The starting design is an 87-residue minibinder that lays a sheet of four strands against its target, a putative transcriptional regulator. Every structure and outcome here is a computed prediction, and none rests on a binding measurement.

Target sequence: MNNTIREIIKNKNLKTIEVIRKVGVAKSYFYDVMNGASIPSLQIARRISDELEVPLDELFPEETFETRN

Starting design: SNIEEILVPLKDEDGIPYTIAINFDEEEIELGIYHPGRTIELSGFAATEEMRERFKELARKLREVYEEKGSLSYEEAMEIIKEIIFQ

Predicted complex (target, then binder):
């Protein structure tokens, strides 16, 4: 699955290991998501969006998450 | 040391993407191979000037071979790691 996580982390000069720690997931899981091997739950996707300060639809342009608000 | 992480994004011979991640802190270096179903994490490498340079050389070599071949199998990556880090 295509996502922009790696590019956003690089462009914002962030440390991937610190993003992982703040999102609160296993390193292997985060790299699987970043590499496109896994689609995160809406809850995890929102944590990544919040941490990177990038809208969910920009991070995961090909994915539609169910939202309720 | 001022270097905090190096990421080497790769694809294996089947086109499966994976990442080799090198993380530096003041006391140790960590190496992770994040391939679906085959993840290995190695830690506890002393963060000496010599070891930092070896891990930087590792990253450069992995990228060089990958650019030349268009892919890098898990086994090929492990061989390069052995050659540079464990020699």
């Amino acid at each position: 699955m295509n996502n922009t996580i790696r590019e956003i982390i690089k462009n914002k000069n962030l440390k991937t290991i610190e993003v992982i720690r703040k999102v609160g997931v296993a390193k292997s899981y985060f790299y699987d998501v970043m590499n496109g091997a896994s689609i995160p739950s809406l809850q995890i996707a929102r944590r990544i969006s919040d941490e990177l300060e990038v809208p969910l639809d920009e991070l995961f342009p090909e994915e539609t998450f169910e939202t309720r608000n | 040391s001022n270097i905090e992480e190096i990421l080497v994004p790769l694809k294996d011979e089947d086109g499966i993407p994976y990442t080799i991640a090198i993380n530096f802190d003041e006391e140790e270096i960590e190496l992770g191979i994040y391939h679906p179903g085959r993840t290995i994490e190695l830690s506890g490498f002393a963060a000496t000037e010599e070891m930092r340079e070896r891990f930087k050389e590792l990253a450069r070599k992995l990228r060089e071979v990958y650019e030349e071949k268009g892919s890098l199998s898990y086994e090929e990556a492990m061989e390069i790691i052995k050659e540079i880090i464990f020699q």

On the binder's first strand, E5 rests against target K15 and T16, hydrogen bonding to T16 and to the backbone of T16 and I17. Binder L7 meets target Y31, and binder P9 meets target R6. On the second strand, P17 touches target N35, while T19 hydrogen bonds to that residue and leans on target Y31.

The third strand lays Y34 across target K27, S28 and Y31. Binder E30 and E41 both form salt bridges with target K27, and binder T39, in a loop, touches target S28. Each candidate is made from and compared with the template, the best design so far.

## Candidate 1: E5->Q

What happens when the binder's glutamate at position 5 becomes a neutral amide?

Prediction: E5->Q is expected to give a weaker binder. The template's E5 hydrogen bonds to the backbone of target T16 and I17, whereas this candidate cannot be placed with confidence. A carboxylate probably suits those backbone groups better than an amide does.

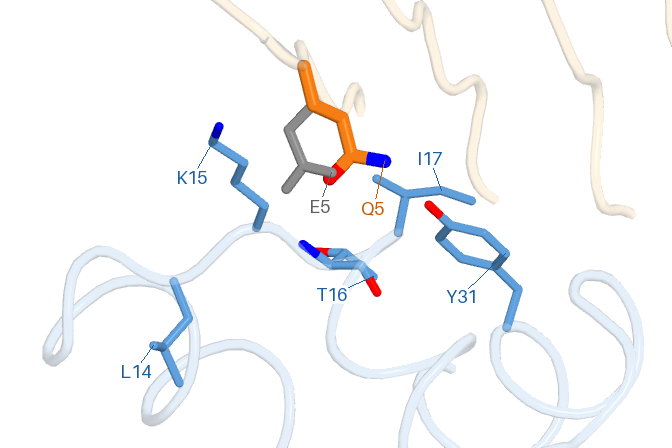
E5->Q is laid onto the template's pose near target L14, K15, T16, I17 and Y31, with the old side chain gray, the new one orange and target residues blue. Throughout, dashed lines are the polar contacts of just the one model drawn; the text follows the consensus of the predictions, so the two can differ.

## Candidate 2: P9->D

How does the first strand fare with aspartate in place of proline?

Prediction: With P9->D, the design is predicted to bind more tightly. Proline only rests against target R6, but aspartate forms a salt bridge with it, the likely source of the gain. Elsewhere, binder A21, N23 and P36 pick up contacts with target Y31, I17 and A37, respectively, although binder E41 loses its bridge to target K27. This becomes the template.

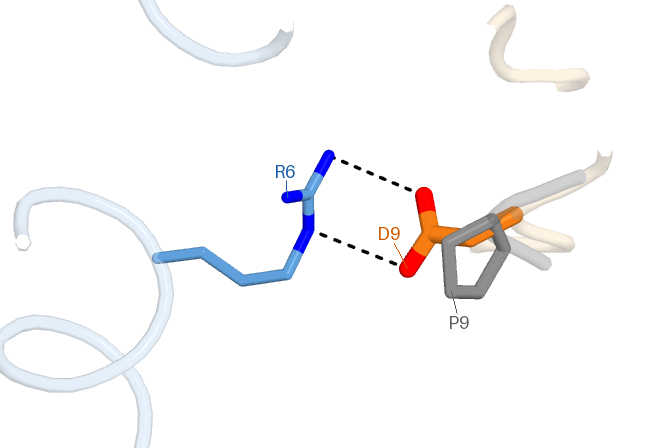
P9->D is shown beside target R6.

## Candidate 3: D9->V

Valine is at home in strands, so what does it do at binder position 9?

Prediction: The D9->V candidate is predicted to bind far worse. Valine cannot reproduce the salt bridge with target R6, and no reliable pose emerges. Charge pairing seems to matter more here than a preference for strands, and D9 stays.

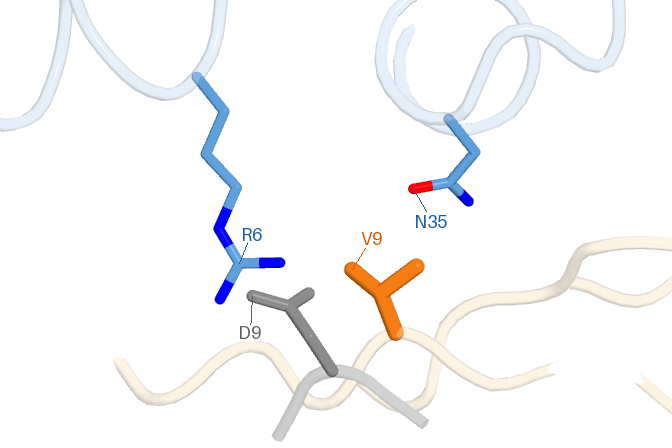
D9->V is shown with target R6 and N35.

## Candidate 4: D9->I and Y34->G

What if the binder takes isoleucine at position 9 and glycine at position 34?

Prediction: D9->I with Y34->G is expected to make a much weaker binder. The mutations remove both the charge facing target R6 and the ring covering target K27, S28 and Y31, leaving the placement uncertain. Either loss could be costly, and their shares cannot be separated.

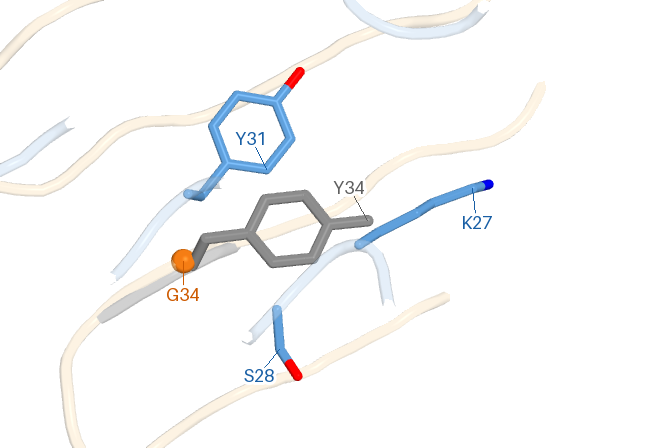
Y34->G is laid onto the template's pose beside target K27, S28 and Y31.

## Candidate 5: A21->V and E30->L

How does a more hydrophobic sheet, with valine at 21 and leucine at 30, suit this target?

Prediction: The design with A21->V and E30->L is predicted to bind more weakly. Valine touches target Y31 as alanine does, but leucine gives up the salt bridge to target K27 and finds no lasting contact. Binder L7 and T19 also stop packing against target Y31, and binder N23 leaves target I17. The missing charge, the extra bulk or both may be responsible.

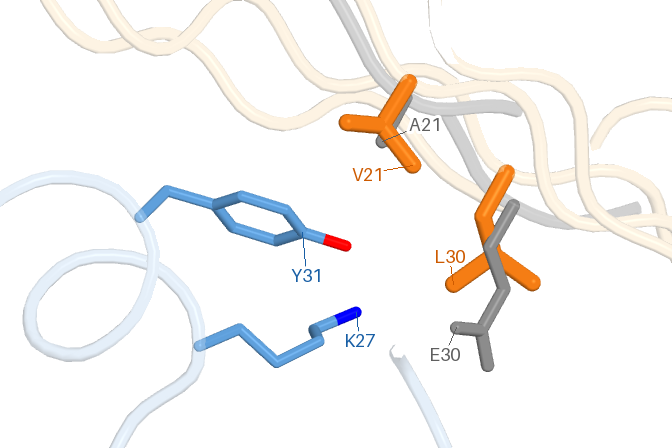
A21->V and E30->L are shown with target K27 and Y31.

## Candidate 6: A21->R

What comes of a long, positively charged side chain at binder position 21?

Prediction: A much weaker binder is expected from A21->R. Alanine sits against target Y31, while the arginine candidate has no dependable pose. Arginine may crowd this spot, or its charge may be unwelcome on a target face that already carries lysines and arginines.

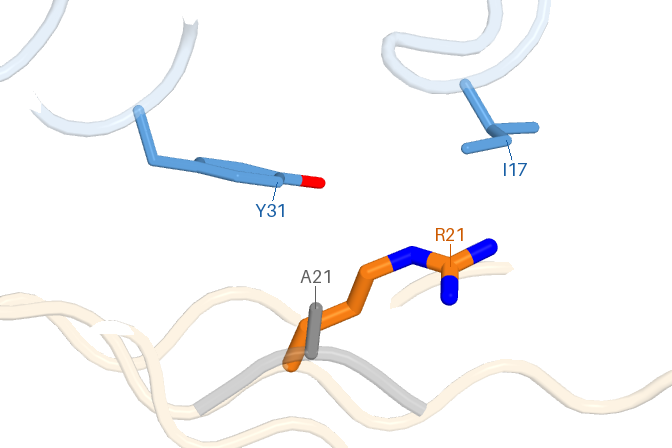
A21->R is shown near target I17 and Y31.

## Candidate 7: D9->G and A21->Q

And what about glutamine at binder position 21, together with glycine at 9?

Prediction: Carrying D9->G and A21->Q, the candidate is predicted to bind far more weakly. It cannot be confidently positioned. Glycine offers target R6 no charged partner, and glutamine needs more room than alanine beside target Y31. Both explanations fit the earlier candidates, but neither is isolated here.

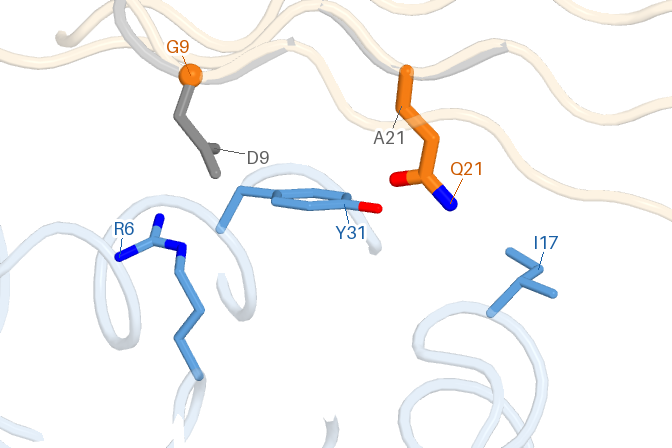
A21->Q and D9->G are laid onto the template's pose with target R6, I17 and Y31.

## Candidate 8: N2->S and Y34->F

What follows when binder position 2 becomes serine and the ring at 34 sheds its hydroxyl?

Prediction: N2->S with Y34->F is expected to give a stronger binder. Phenylalanine keeps the contacts with target K27, S28 and Y31, suggesting that the ring is what counts. Serine grazes target K15, where asparagine has no steady contact. Binder L7 now reaches target R6 and binder E41 regains its bridge to target K27, though binder A21 leaves target Y31. Neither mutation can take sole credit, and both enter the template.

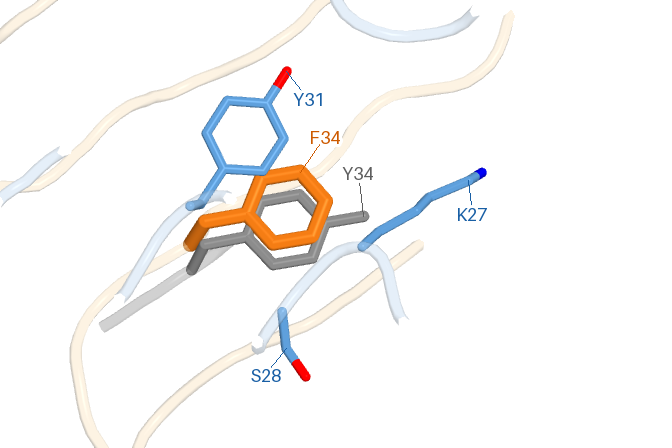
Y34->F is shown against target K27, S28 and Y31.

## Candidate 9: L7->A and P17->A

How does the binder respond to alanine at both 7 and 17?

Prediction: With L7->A and P17->A, it is predicted to bind worse. Alanine at 17 still touches target N35, but alanine at 7 loses leucine's contacts with target R6 and Y31. That makes position 7 the likelier cause, although the mutations come together.

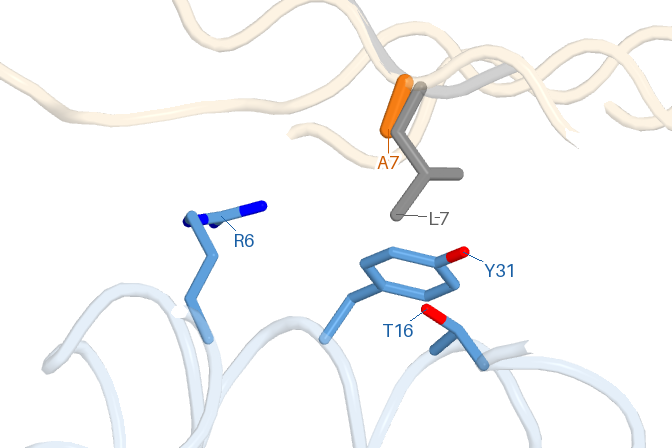
L7->A is shown with target R6, T16 and Y31.

## Candidate 10: S1->V and L7->I

What is the effect of valine at the binder's first position and isoleucine at 7?

Prediction: The S1->V and L7->I candidate is predicted to bind about as well as the template. Position 1 only brushes target E18 with either residue. Isoleucine trades leucine's packing against target R6 and Y31 for light contact with target T16 and Y31, so a similarly sized hydrophobic group appears tolerable. The template is unchanged.

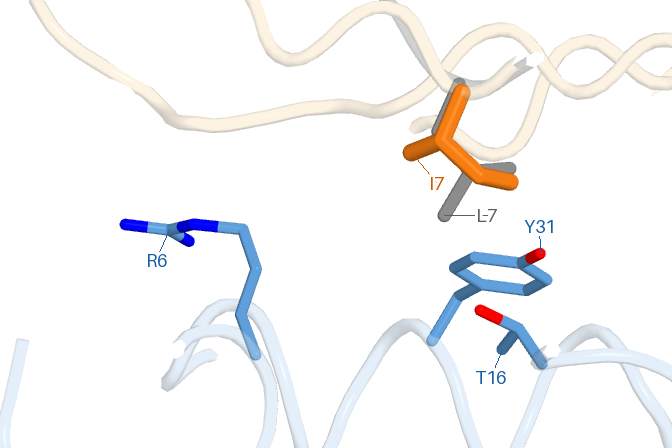
L7->I is shown with target R6, T16 and Y31.

## Candidate 11: L7->F and F34->P

Where do an aromatic ring at 7 and a proline at 34 leave the binder?

Prediction: L7->F with F34->P is expected to produce a far weaker binder. In the template both positions press on target Y31, but this candidate yields no trustworthy arrangement. Proline removes the aromatic ring and a backbone hydrogen bond donor, which may disturb the third strand. Phenylalanine may also be too large for position 7.

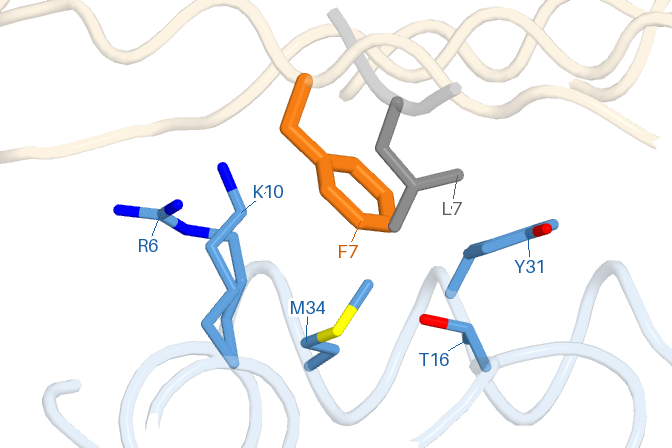
L7->F is shown among target R6, K10, T16, Y31 and M34.

## Candidate 12: I3->K and E5->W

What if the first strand carries lysine at 3 and tryptophan at 5?

Prediction: After I3->K and E5->W, the design is predicted to bind much worse. Its pose is unresolved. Binder I3 only skims target K15, but lysine there could bring like charges together. Tryptophan is bulky and cannot accept hydrogen bonds as glutamate does, so it probably forfeits the hold on the backbone of target T16 and I17.

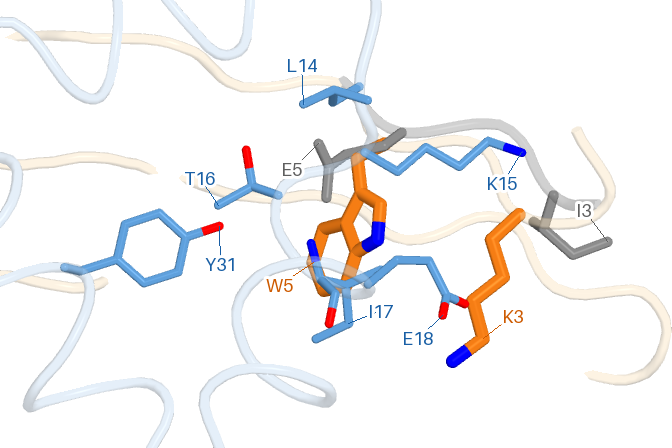
E5->W and I3->K are laid onto the template's pose near target L14, K15, T16, I17, E18 and Y31.

## Candidate 13: N23->Q and F34->K

How do a longer amide at 23 and a lysine at 34 affect the binder?

Prediction: The candidate with N23->Q and F34->K is predicted to bind much more weakly. The template's N23 meets target I17 and its F34 covers target K27, S28 and Y31, but the new contacts cannot be reliably assigned. Lysine plausibly repels target K27 while sacrificing the ring's packing, and glutamine's part is unknown.

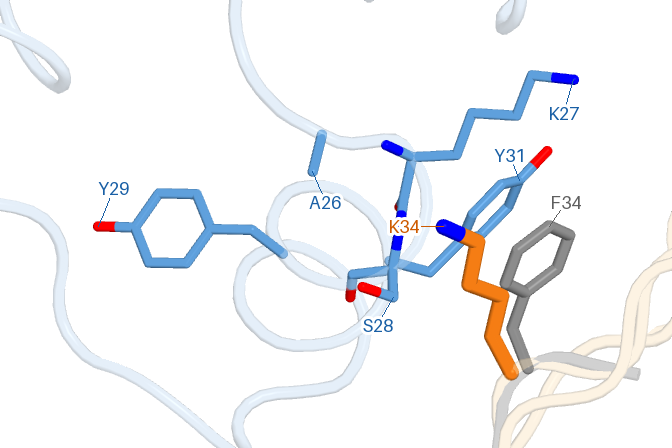
F34->K is laid onto the template's pose beside target A26, K27, S28, Y29 and Y31.

## Candidate 14: N23->D

What happens if binder position 23 keeps its size and takes a negative charge?

Prediction: N23->D is expected to make a stronger binder. Aspartate rests on target I17 just as asparagine does, and binder S2 now settles against target K15. The contacts at 23 do not explain the gain, though attraction to the target's basic residues may contribute. D23 joins the template.

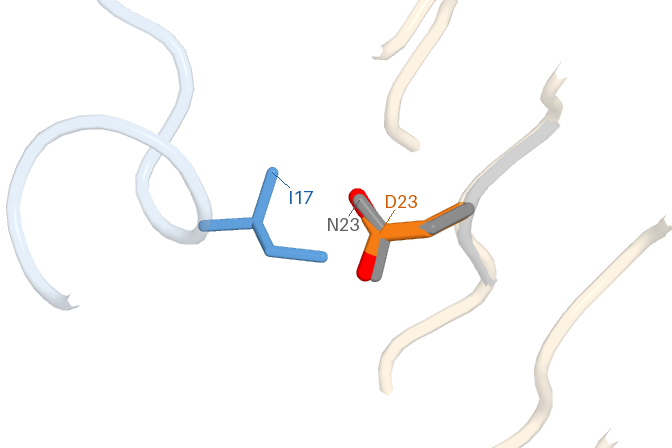
N23->D is shown beside target I17.

## Candidate 15: S2->D and E5->Q

What if a negative charge moves from binder position 5 to position 2?

Prediction: With S2->D and E5->Q, the design is predicted to bind far worse. Aspartate loses serine's packing and backbone hydrogen bond with target K15. Glutamine keeps a bond to the backbone of target I17, packs against that residue and bonds to target Y31, but gives up glutamate's contacts with target K15 and T16.

Other contacts shift too: binder L7 exchanges target R6 for T16, binder D9 and A21 gain packing on target R6 and Y31, respectively, and binder T39 leaves target S28. Since E5->Q alone is already unfavorable, the larger drop suggests an added cost from S2->D, though the templates differ.

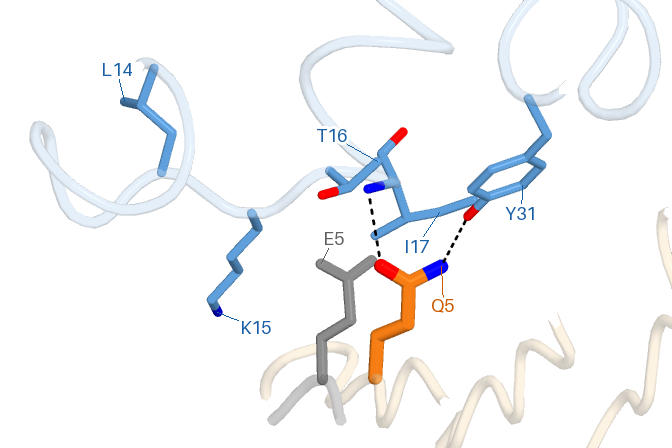
E5->Q is shown with target L14, K15, T16, I17 and Y31.

## Candidate 16: D25->Y and T39->S

What do tyrosine at 25 and serine at 39 do in the binder's loops?

Prediction: The D25->Y and T39->S candidate is predicted to bind better. Tyrosine lightly touches target I17 and R21, whereas aspartate has no stable contact. Serine makes less contact with target S28 than threonine does, and binder E41 adds packing against target K27. These modest changes do not show which mutation is responsible, and both are kept.

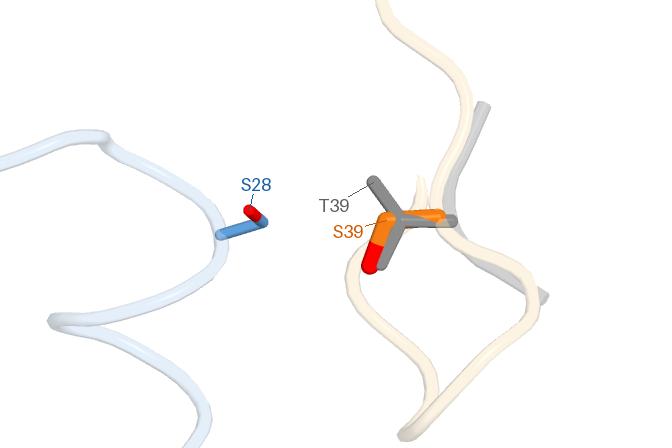
T39->S is shown beside target S28.

## The final design and what the target favors

Candidate 16 is the best overall and is predicted to bind far more tightly than the starting design, with a confidently modelled interface. It carries N2->S, P9->D, N23->D, D25->Y, Y34->F and T39->S.

Final design: SSIEEILVDLKDEDGIPYTIAIDFYEEEIELGIFHPGRSIELSGFAATEEMRERFKELARKLREVYEEKGSLSYEEAMEIIKEIIFQ

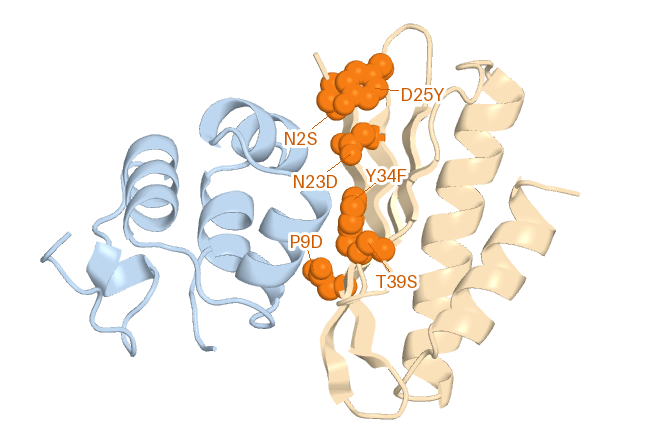
The whole final complex shows the target in pale blue and the binder in pale orange, with side chains that differ from the start as orange spheres.

The predictions favor acidic side chains at particular places on the binder: E5 at the backbone of target T16 and I17, D9 opposite target R6, and D23 beside target I17. Single mutations support each of these choices. Binder E30 and E41 pair with target K27, though neither is tested alone.

Around target Y31, the predictions favor an aromatic ring at binder position 34, leucine or isoleucine at 7, and a small alanine at 21. Binder T19 adds packing there and a hydrogen bond to target N35. The binder's S2, Y25 and S39 belong to favorable pairs of mutations, so their individual value is less certain.

The predictions argue against neutralizing binder position 5 or 9 and against arginine at 21. On the less direct evidence of paired mutations, they also discourage removing the aromatic ring at 34, shrinking the side chain at 7, or placing lysine opposite target K15 or K27.